A binder for this site on a bacterial VOC family protein has to satisfy two kinds of chemistry at once. Hydrophobic side chains, which favor burial, lie on helices beside acidic, basic and amide groups, which need water or a polar partner. The binder here is a nanobody, modified one swap at a time, and each mutant is compared with the template, the best design so far. All structures and binding outcomes are predictions from computed models rather than measurements.

Target sequence: MQIRSAARMVFIVRNFQFSLEFYRDLLGLQLEAEPGSGWACFDCGGMLLCLCAFNAVMPYEEHTLGSSPDQLLFQVDNIEEVRSELIRRGVDVKPVQQMSSTVRIAEFRDPDGRYLGLEERSSGI

Starting nanobody: DVQLQASGGGSVQAGGSLRLSCVASQNISKFQAVGWYRQVPGSQRERVALILLKKIIYAGSVEGRFTISRDNAKNSIYLQMNNLKPEDSAVYYCRAGNYYNYWGQGTQVTVSS

Structure prediction before any mutation:
């Protein structure tokens, strides 16, 4: 049995156009290819983050998009600088938290309420 | 449902100005993306200006000449178009979105040289 690596994360999104704009234009993630109708993938450095338009036949209330406690954290070099810029863009990024001696994070939400974050790692300095 | 009514299009000579208006049937304060798009027959609809949360995005071809604004009290989205060029001729569509996207019916802008 060979599980090789994580290939992609797929987010089911209510408003595909707004979610595409959020990840591409606010967060600045790089599209892997031209978006399809209701489908787009971003290159996240060895794994894809993909957005999939919500299937209209599924009731929203029964499948509460963005209610999971799971988080996706994006690595950044300067968390204070990135946080300040995202706030300027209108993203509600929470205060920086020290998670360990070498890891700091700052949490925010995507358009569907998913938990996202910035993560800054130091080399033990 | 939210209905958007676009207006303010017309014919103008190059170098002129127009102000487009888009009136929503409901309160627009909840919309986190409001914008203007344009389409020439036979081409894809292109983004002209967008207010995405607090970020304002303009197409490179209109930056410095066009200004998008919103007035939540009047349920309106505006596009001030200055120094118009013949290549700005198109049907202009307004958009408002949060969980759903709503589109206006379009208003024609024609710029003669």
């Amino acid at each position: 049995m060979q599980i090789r690596s994580a290939a992609r994360m797929v987010f089911i999104v209510r408003n595909f156009q707004f979610s595409l704009e959020f990840y591409r234009d606010l967060l600045g993630l790089q599209l892997e290819a031209e978006p399809g109708s209701g489908w787009a993938c971003f290159d996240c450095g060895g794994m894809l983050l993909c957005l999939c338009a919500f299937n209209a036949v599924m009731p929203y209330e029964e499948h509460t998009l963005g209610s999971s406690p799971d988080q996706l954290l994006f690595q950044v070099d300067n968390i204070e600088e990135v946080r300040s810029e995202l706030i300027r863009r209108g993203v509600d990024v929470k205060p920086v938290q020290q998670m360990s001696s070498t890891v700091r994070i700052a949490e925010f939400r995507d358009p569907d309420g998913r938990y996202l974050g910035l993560e800054e790692r130091s080399s033990g300095i | 449902d939210v209905q958007l009514q676009a207006s303010g299009g017309g014919s103008v000579q190059a170098g002129g100005s127009l102000r487009l208006s888009c009136v929503a049937s409901q309160n627009i304060s909840k919309f986190q993306a409001v914008g203007w798009y344009r389409q020439v027959p036979g081409s894809q609809r292109e983004r002209v200006a967008l207010i995405l949360l607090k970020k304002i995005i303009y197409a490179g071809s209109v930056e410095g000449r066009f200004t998008i604004s919103r007035d939540n009290a009047k349920n309106s989205i505006y596009l001030q178009m200055n120094n118009l060029k013949p290549e700005d001729s198109a049907v202009y569509y307004c958009r408002a979105g949060n969980y759903y996207n709503y589109w206006g019916q379009g208003t024609q802008v024609t710029v003669s040289s």

Numbering runs sequentially along each chain, without an antibody scheme. At the outset, the binder's CDR1 touches target F18, CDR2 stretches from that helix to target R89, G90 and V91, and CDR3 meets target R14, N15, Q17 and E21. The framework adds a hydrogen-bonding Y37 and a salt bridge from R47 to target D25.

## A33->S

The first template is the starting design, whose CDR1 residue A33 rests against target F18. The swap A33->S is predicted to hurt binding. The mutant cannot be placed with confidence, but a hydroxyl is plausibly a poorer neighbor for a phenyl ring than a bare methyl group.

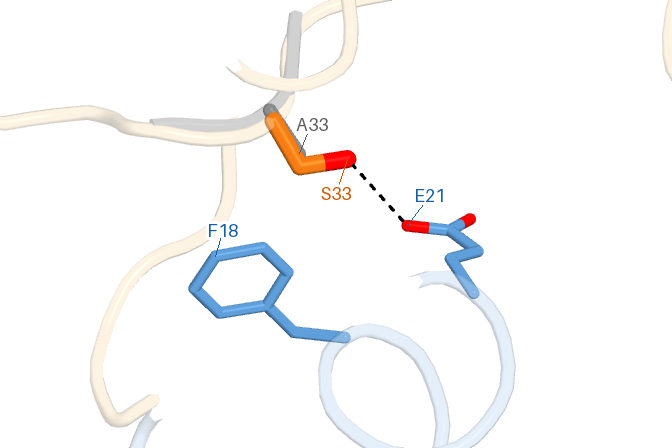
A33->S beside target F18 and E21, with the old side chain gray, the new one orange and target residues blue. The close-ups each come from a single predicted structure, whose polar contacts are dashed; some don't hold up in repeat predictions, and the text doesn't count them.

## R95->Y

Binder R95, in CDR3, lies against target Q17 and forms a salt bridge with target E21. With R95->Y, predicted affinity falls sharply. No reliable pose emerges. Tyrosine is neutral and rigid, so it probably cannot replace arginine's reach and charge at the carboxylate.

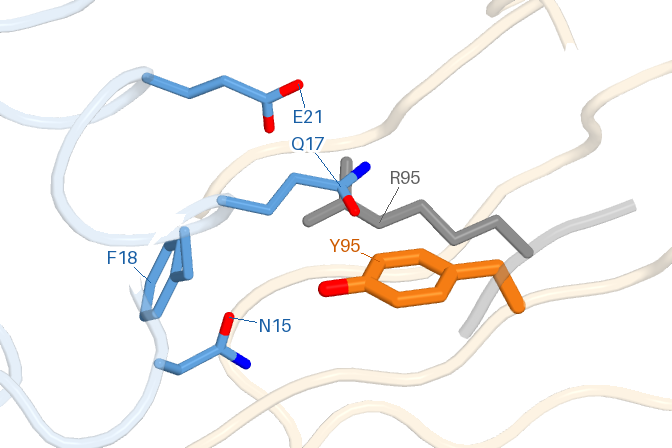
R95->Y near target N15, Q17, F18 and E21.

## L53->Y

In CDR2, L53 touches target L26, G90 and V91. Carrying L53->Y, the nanobody is expected to bind far more strongly, and this mutant becomes the template.

The tyrosine keeps L26 and G90 and gives up V91, but reaches target F18 and F22. Elsewhere, binder L52 gains contact with target D25, binder Y100 hydrogen-bonds to target E62, and binder K55 stops packing against target R89. The likely explanation is that a broad aromatic ring covers hydrophobic surface beyond leucine's reach.

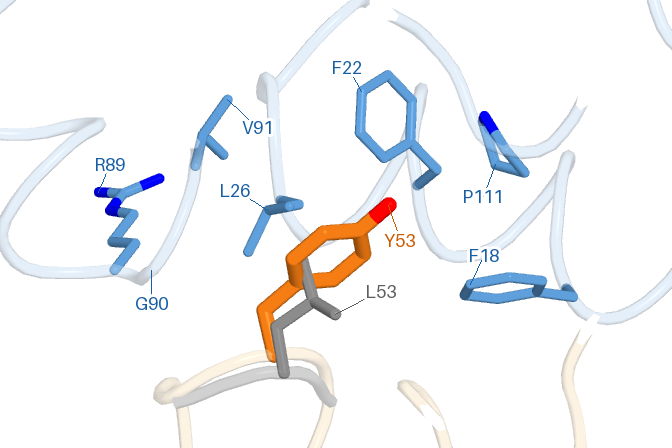
L53->Y among target F18, F22, L26, G90 and V91.

## K54->E

The neighboring K54 lies against target R89 and G90 and makes a backbone-to-backbone hydrogen bond with R89. The computed effect of K54->E on affinity is detrimental. Glutamate keeps all these contacts, so they do not explain the loss. An acid near an arginine looks attractive, but proximity alone does not guarantee a salt bridge.

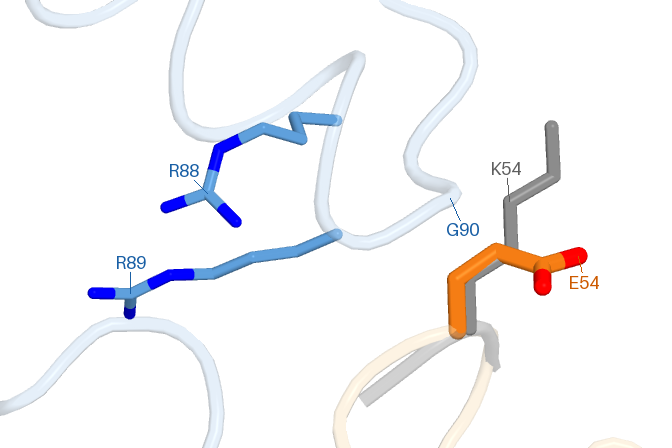
K54->E beside target R88, R89 and G90.

## Y53->K

The template's Y53 contacts target F18, F22, L26 and G90. The mutant Y53->K is predicted to be strongly affinity-lowering. Its pose is uncertain, though lysine presumably offers too narrow a hydrocarbon surface and brings a charge to a nonpolar patch.

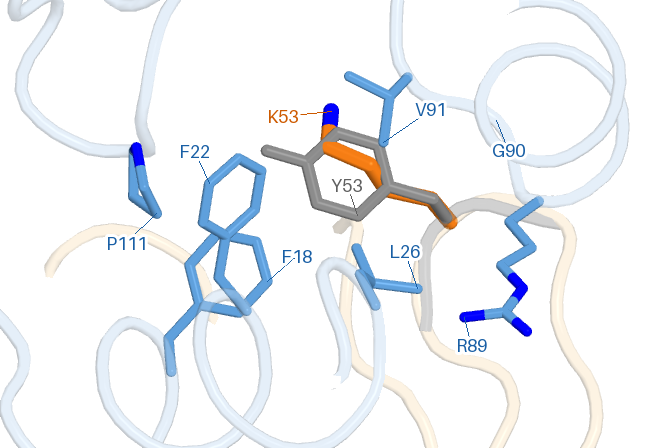
Y53->K among target F18, F22, L26 and G90.

## L50->R

Binder L50, in CDR2, sits against target E21. After L50->R, modelled binding is much weaker, and no dependable pose is found. Although arginine could in principle pair with E21, binder R95 already does so and binder Y37 hydrogen-bonds to it. Another long cation may crowd this arrangement.

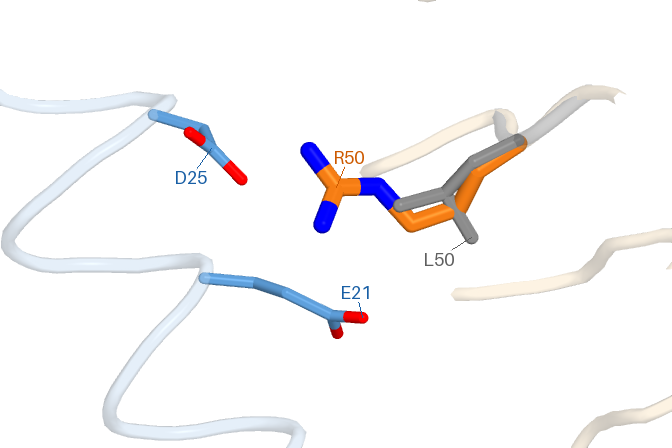
L50->R near target E21 and D25, laid onto the earlier design's pose.

## R95->A

The swap R95->A shortens the side chain that touches target Q17 and pairs with target E21. It is predicted to hurt binding badly. The complex is not confidently modelled, but alanine can supply neither the salt bridge nor much packing. This suggests that bulk alone was not the trouble with tyrosine.

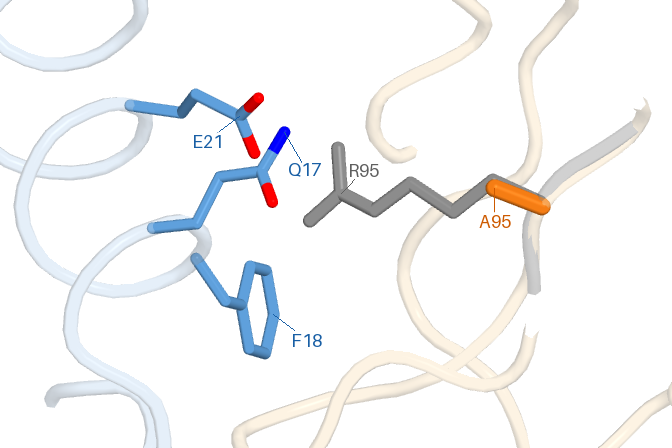
R95->A near target Q17, F18 and E21, laid onto the earlier design's pose.

## Y53->H

With Y53->H, a different aromatic ring replaces the one against target F18, F22, L26 and G90. Predicted affinity drops steeply, and the binder's placement is unresolved. Histidine is smaller and more polar than tyrosine, so aromatic character by itself seems insufficient here.

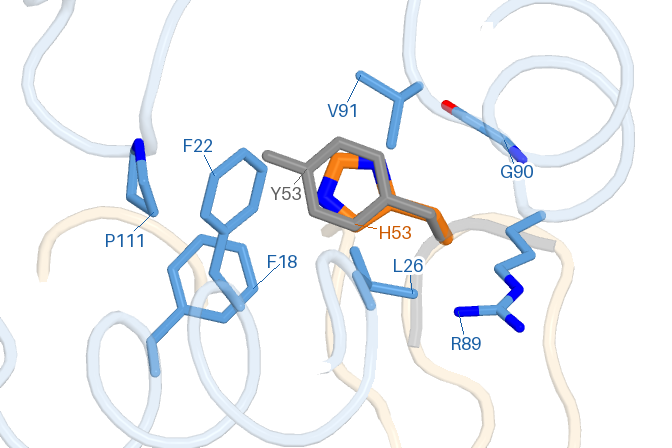
Y53->H among target F18, F22, L26 and G90.

## N98->A

CDR3 residue N98 forms a backbone hydrogen bond with target N15. Carrying N98->A, the nanobody is expected to be a weaker binder than the template. That bond survives, and binder Y99 even gains one to target R14, so the contacts leave the result unexplained. Asparagine may support the loop's conformation.

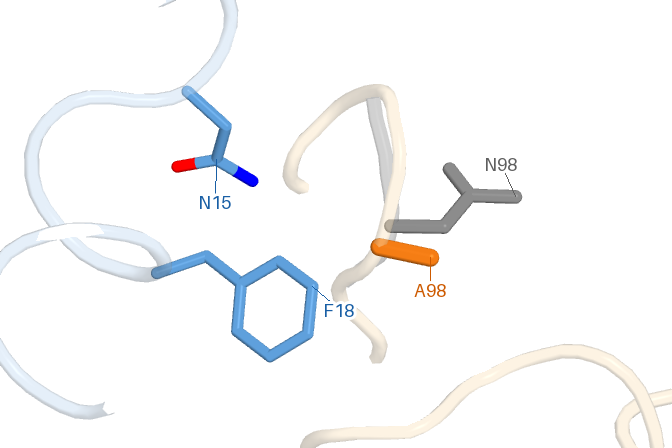
N98->A near target N15 and F18.

## R95->K

The swap R95->K keeps a positive charge at the position that meets target Q17 and E21. Its computed effect on affinity is severely detrimental.

Lysine only grazes both residues. Binder R47 picks up a salt bridge with E21, but binder Y37 and N101 lose their hydrogen bonds to Q17, and L52 loses its contact with target D25. Taken with the tyrosine and alanine mutants, this implies that arginine's length and flat guanidinium group help organize the surrounding polar network.

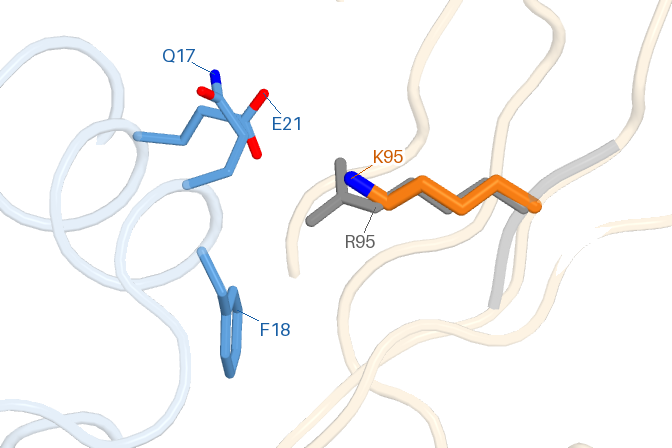
R95->K near target Q17, F18 and E21.

## N101->S

Binder N101, in CDR3, hydrogen-bonds to both target N15 and Q17. The mutant N101->S is predicted to lower affinity greatly. Serine scarcely reaches N15, and binder R95 no longer packs against Q17; a new backbone hydrogen bond from binder Y99 to N15 does not appear to compensate. A short hydroxyl probably cannot span two partners as the amide does.

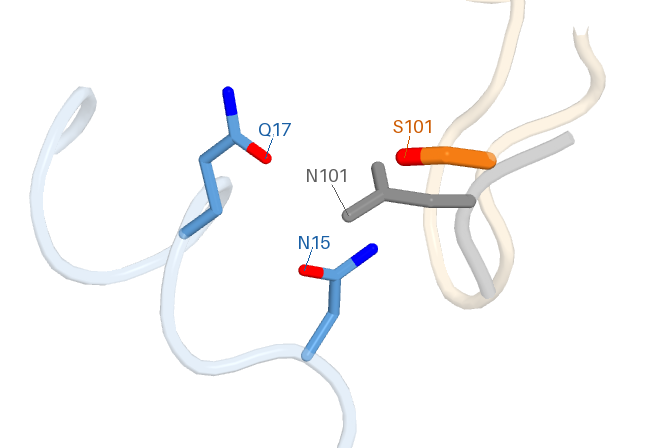
N101->S beside target N15 and Q17.

## Q32->K

CDR1 residue Q32 leans on target F18. After Q32->K, modelled binding is about the same, and the template is retained. Lysine also rests on F18, suggesting that the contact relies on the methylene groups common to both side chains.

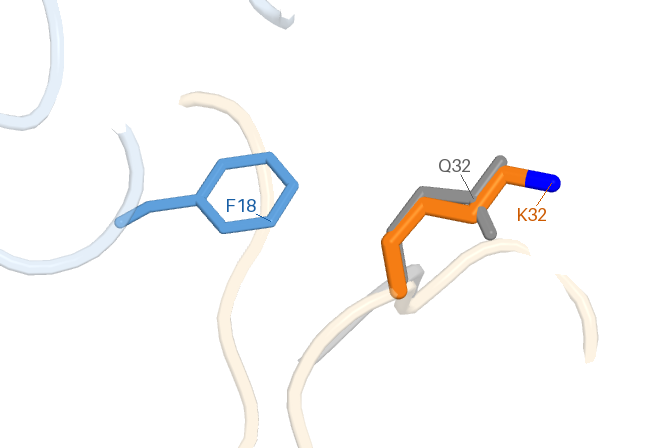
Q32->K beside target F18.

## G97->L

G97, in CDR3, makes only marginal contact with target N15. The swap G97->L is predicted to hurt binding substantially. No trustworthy pose results, but a large branched side chain may be too much for this part of the loop.

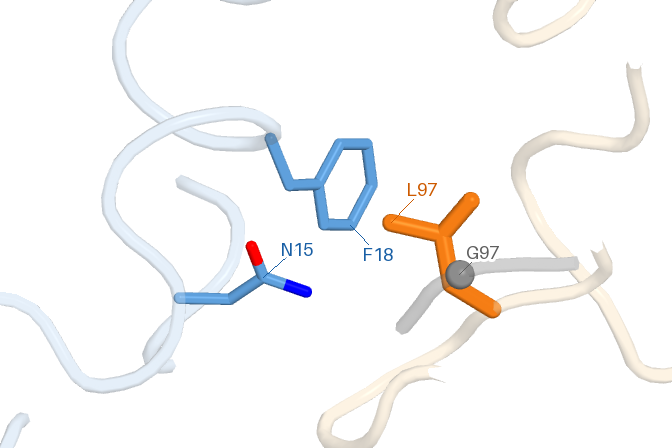
G97->L near target N15 and F18.

## G97->A

The swap G97->A adds only a methyl group to the same glycine at the edge of target N15. Predicted affinity rises, and this mutant becomes the template, carrying both Y53 and A97.

Alanine still hardly touches N15, so direct contact does not account for the gain. It may restrain the flexible backbone while staying small enough to fit where leucine apparently cannot. In the new template, Y53 also reaches target V91, while binder Y100 packs against target E62 and makes a backbone hydrogen bond with N15.

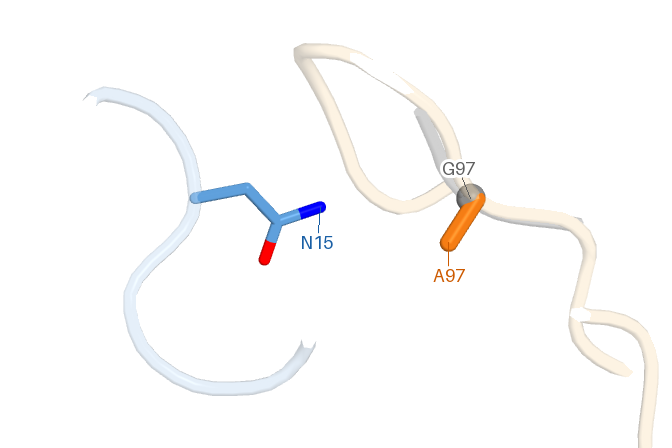
G97->A beside target N15.

## Y53->A

Binder Y53 now spans target F18, F22, L26, G90 and V91. Carrying Y53->A, the nanobody is expected to bind far more weakly. Alanine touches only G90, presumably leaving uncovered the hydrophobic surface that the ring buried.

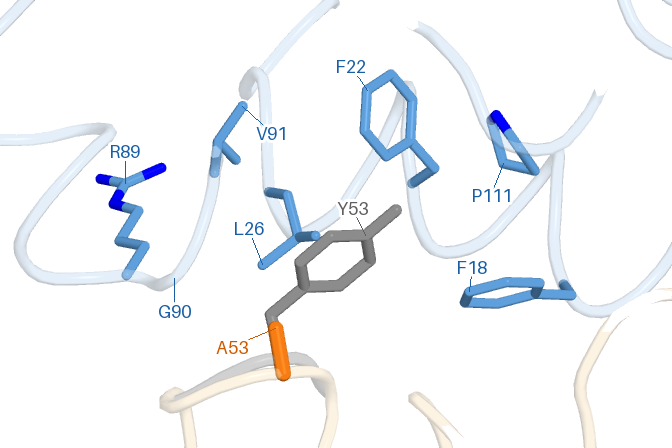
Y53->A among target F18, F22, L26, G90 and V91.

## N101->H

With N101->H, an imidazole replaces the amide that bridges target N15 and Q17. The computed effect on affinity is highly detrimental. Histidine just brushes N15. Binder Y37 and Y100 lose their hydrogen bonds to target Q17 and E62 respectively, and Y53 loses target V91. Since serine also fares poorly, the position seems to need asparagine's particular geometry as well as polarity.

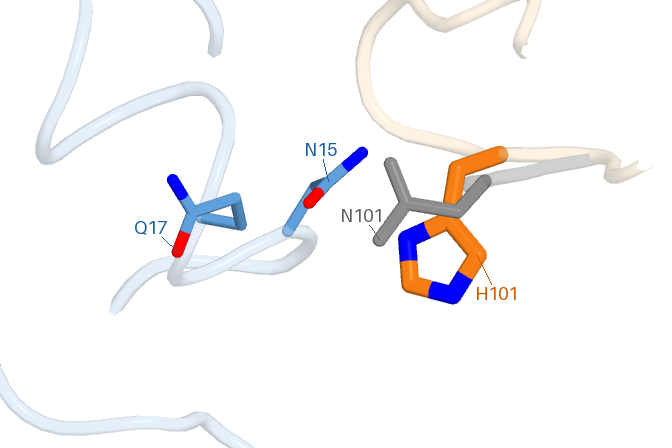
N101->H beside target N15 and Q17.

## L52->F

CDR2 residue L52 nestles against target F18, E21, D25 and L26. The mutant L52->F is predicted to reduce affinity heavily. Phenylalanine gains target F22 but gives up D25. Binder Y53 loses target V91, and Y100 loses its backbone bond to target N15 and its packing against E62. The larger ring may shift the binder enough to loosen contacts elsewhere.

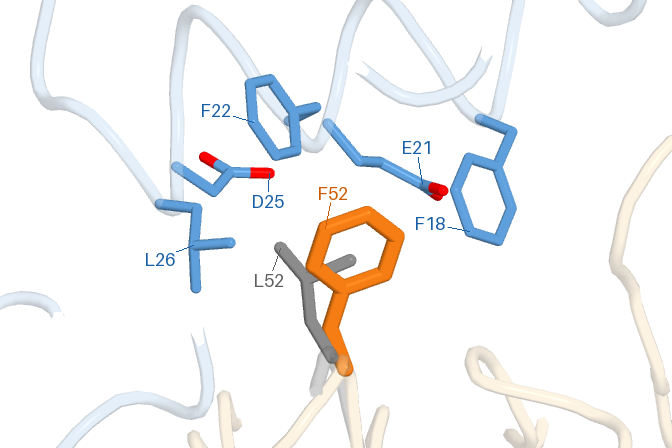
L52->F among target F18, E21, F22, D25 and L26.

## Y53->S

The swap Y53->S keeps a hydroxyl but removes the ring lying on target F18, F22, L26, G90 and V91. Modelled binding afterwards is far weaker. Like alanine, serine touches only G90. Hydrogen bonds from binder Y37 to target E21 and from N101 to target Q17 also disappear, as does the contact of L52 with target D25. The ring therefore seems to help seat the wider interface.

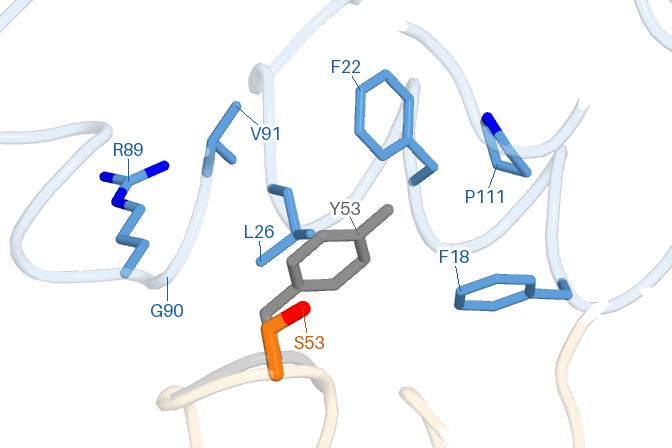
Y53->S among target F18, F22, L26, G90 and V91.

## L52->P

With L52->P, proline replaces the leucine against target F18, E21, D25 and L26. This is predicted to hurt binding severely. The pose remains undetermined; proline offers less reach and may distort the CDR2 backbone. Together with the phenylalanine mutant, it suggests that shape matters here as well as hydrophobicity.

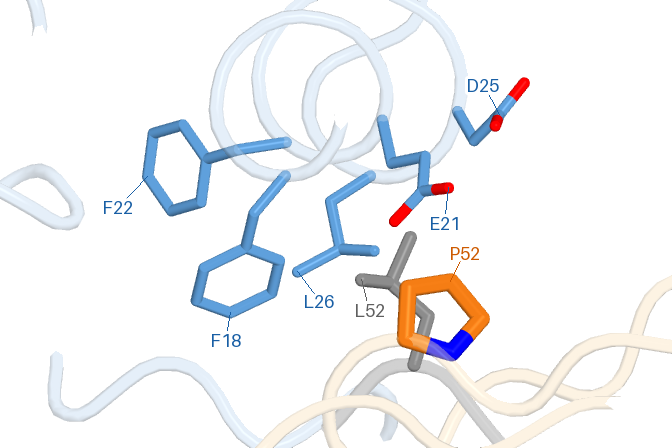
L52->P among target F18, E21, F22, D25 and L26.

## What the target asks of a binder

The best design carries L53->Y and G97->A. Its interface is confidently modelled, and it is predicted to bind far better than the starting nanobody.

Final sequence: DVQLQASGGGSVQAGGSLRLSCVASQNISKFQAVGWYRQVPGSQRERVALILYKKIIYAGSVEGRFTISRDNAKNSIYLQMNNLKPEDSAVYYCRAANYYNYWGQGTQVTVSS

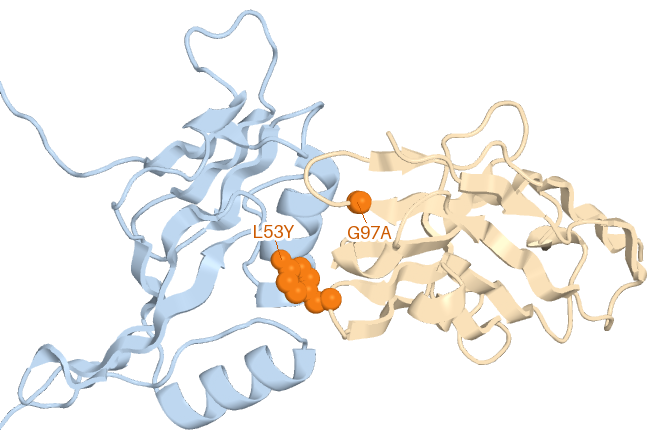
The final complex, with the target pale blue, the binder pale orange and the side chains changed from the start as orange spheres.

The predictions favor a large aromatic side chain at binder position 53, covering target F18, F22, L26, G90 and V91. Tyrosine is the best of those tried, ahead of leucine and of smaller or charged alternatives. Around it, they prefer leucine at binder positions 50 and 52 and alanine at 33, while position 32 accepts glutamine or lysine.

On the polar side, the models favor arginine at binder position 95 for target E21 and Q17, and asparagine at 101 for target N15 and Q17. Alanine suits position 97, and N98 and K54 are preferred to the replacements tried, although contacts explain none of these three preferences. The predictions argue against adding bulk at 52, proline in the same place, a large side chain at 97, and charges introduced merely because an opposite charge lies nearby.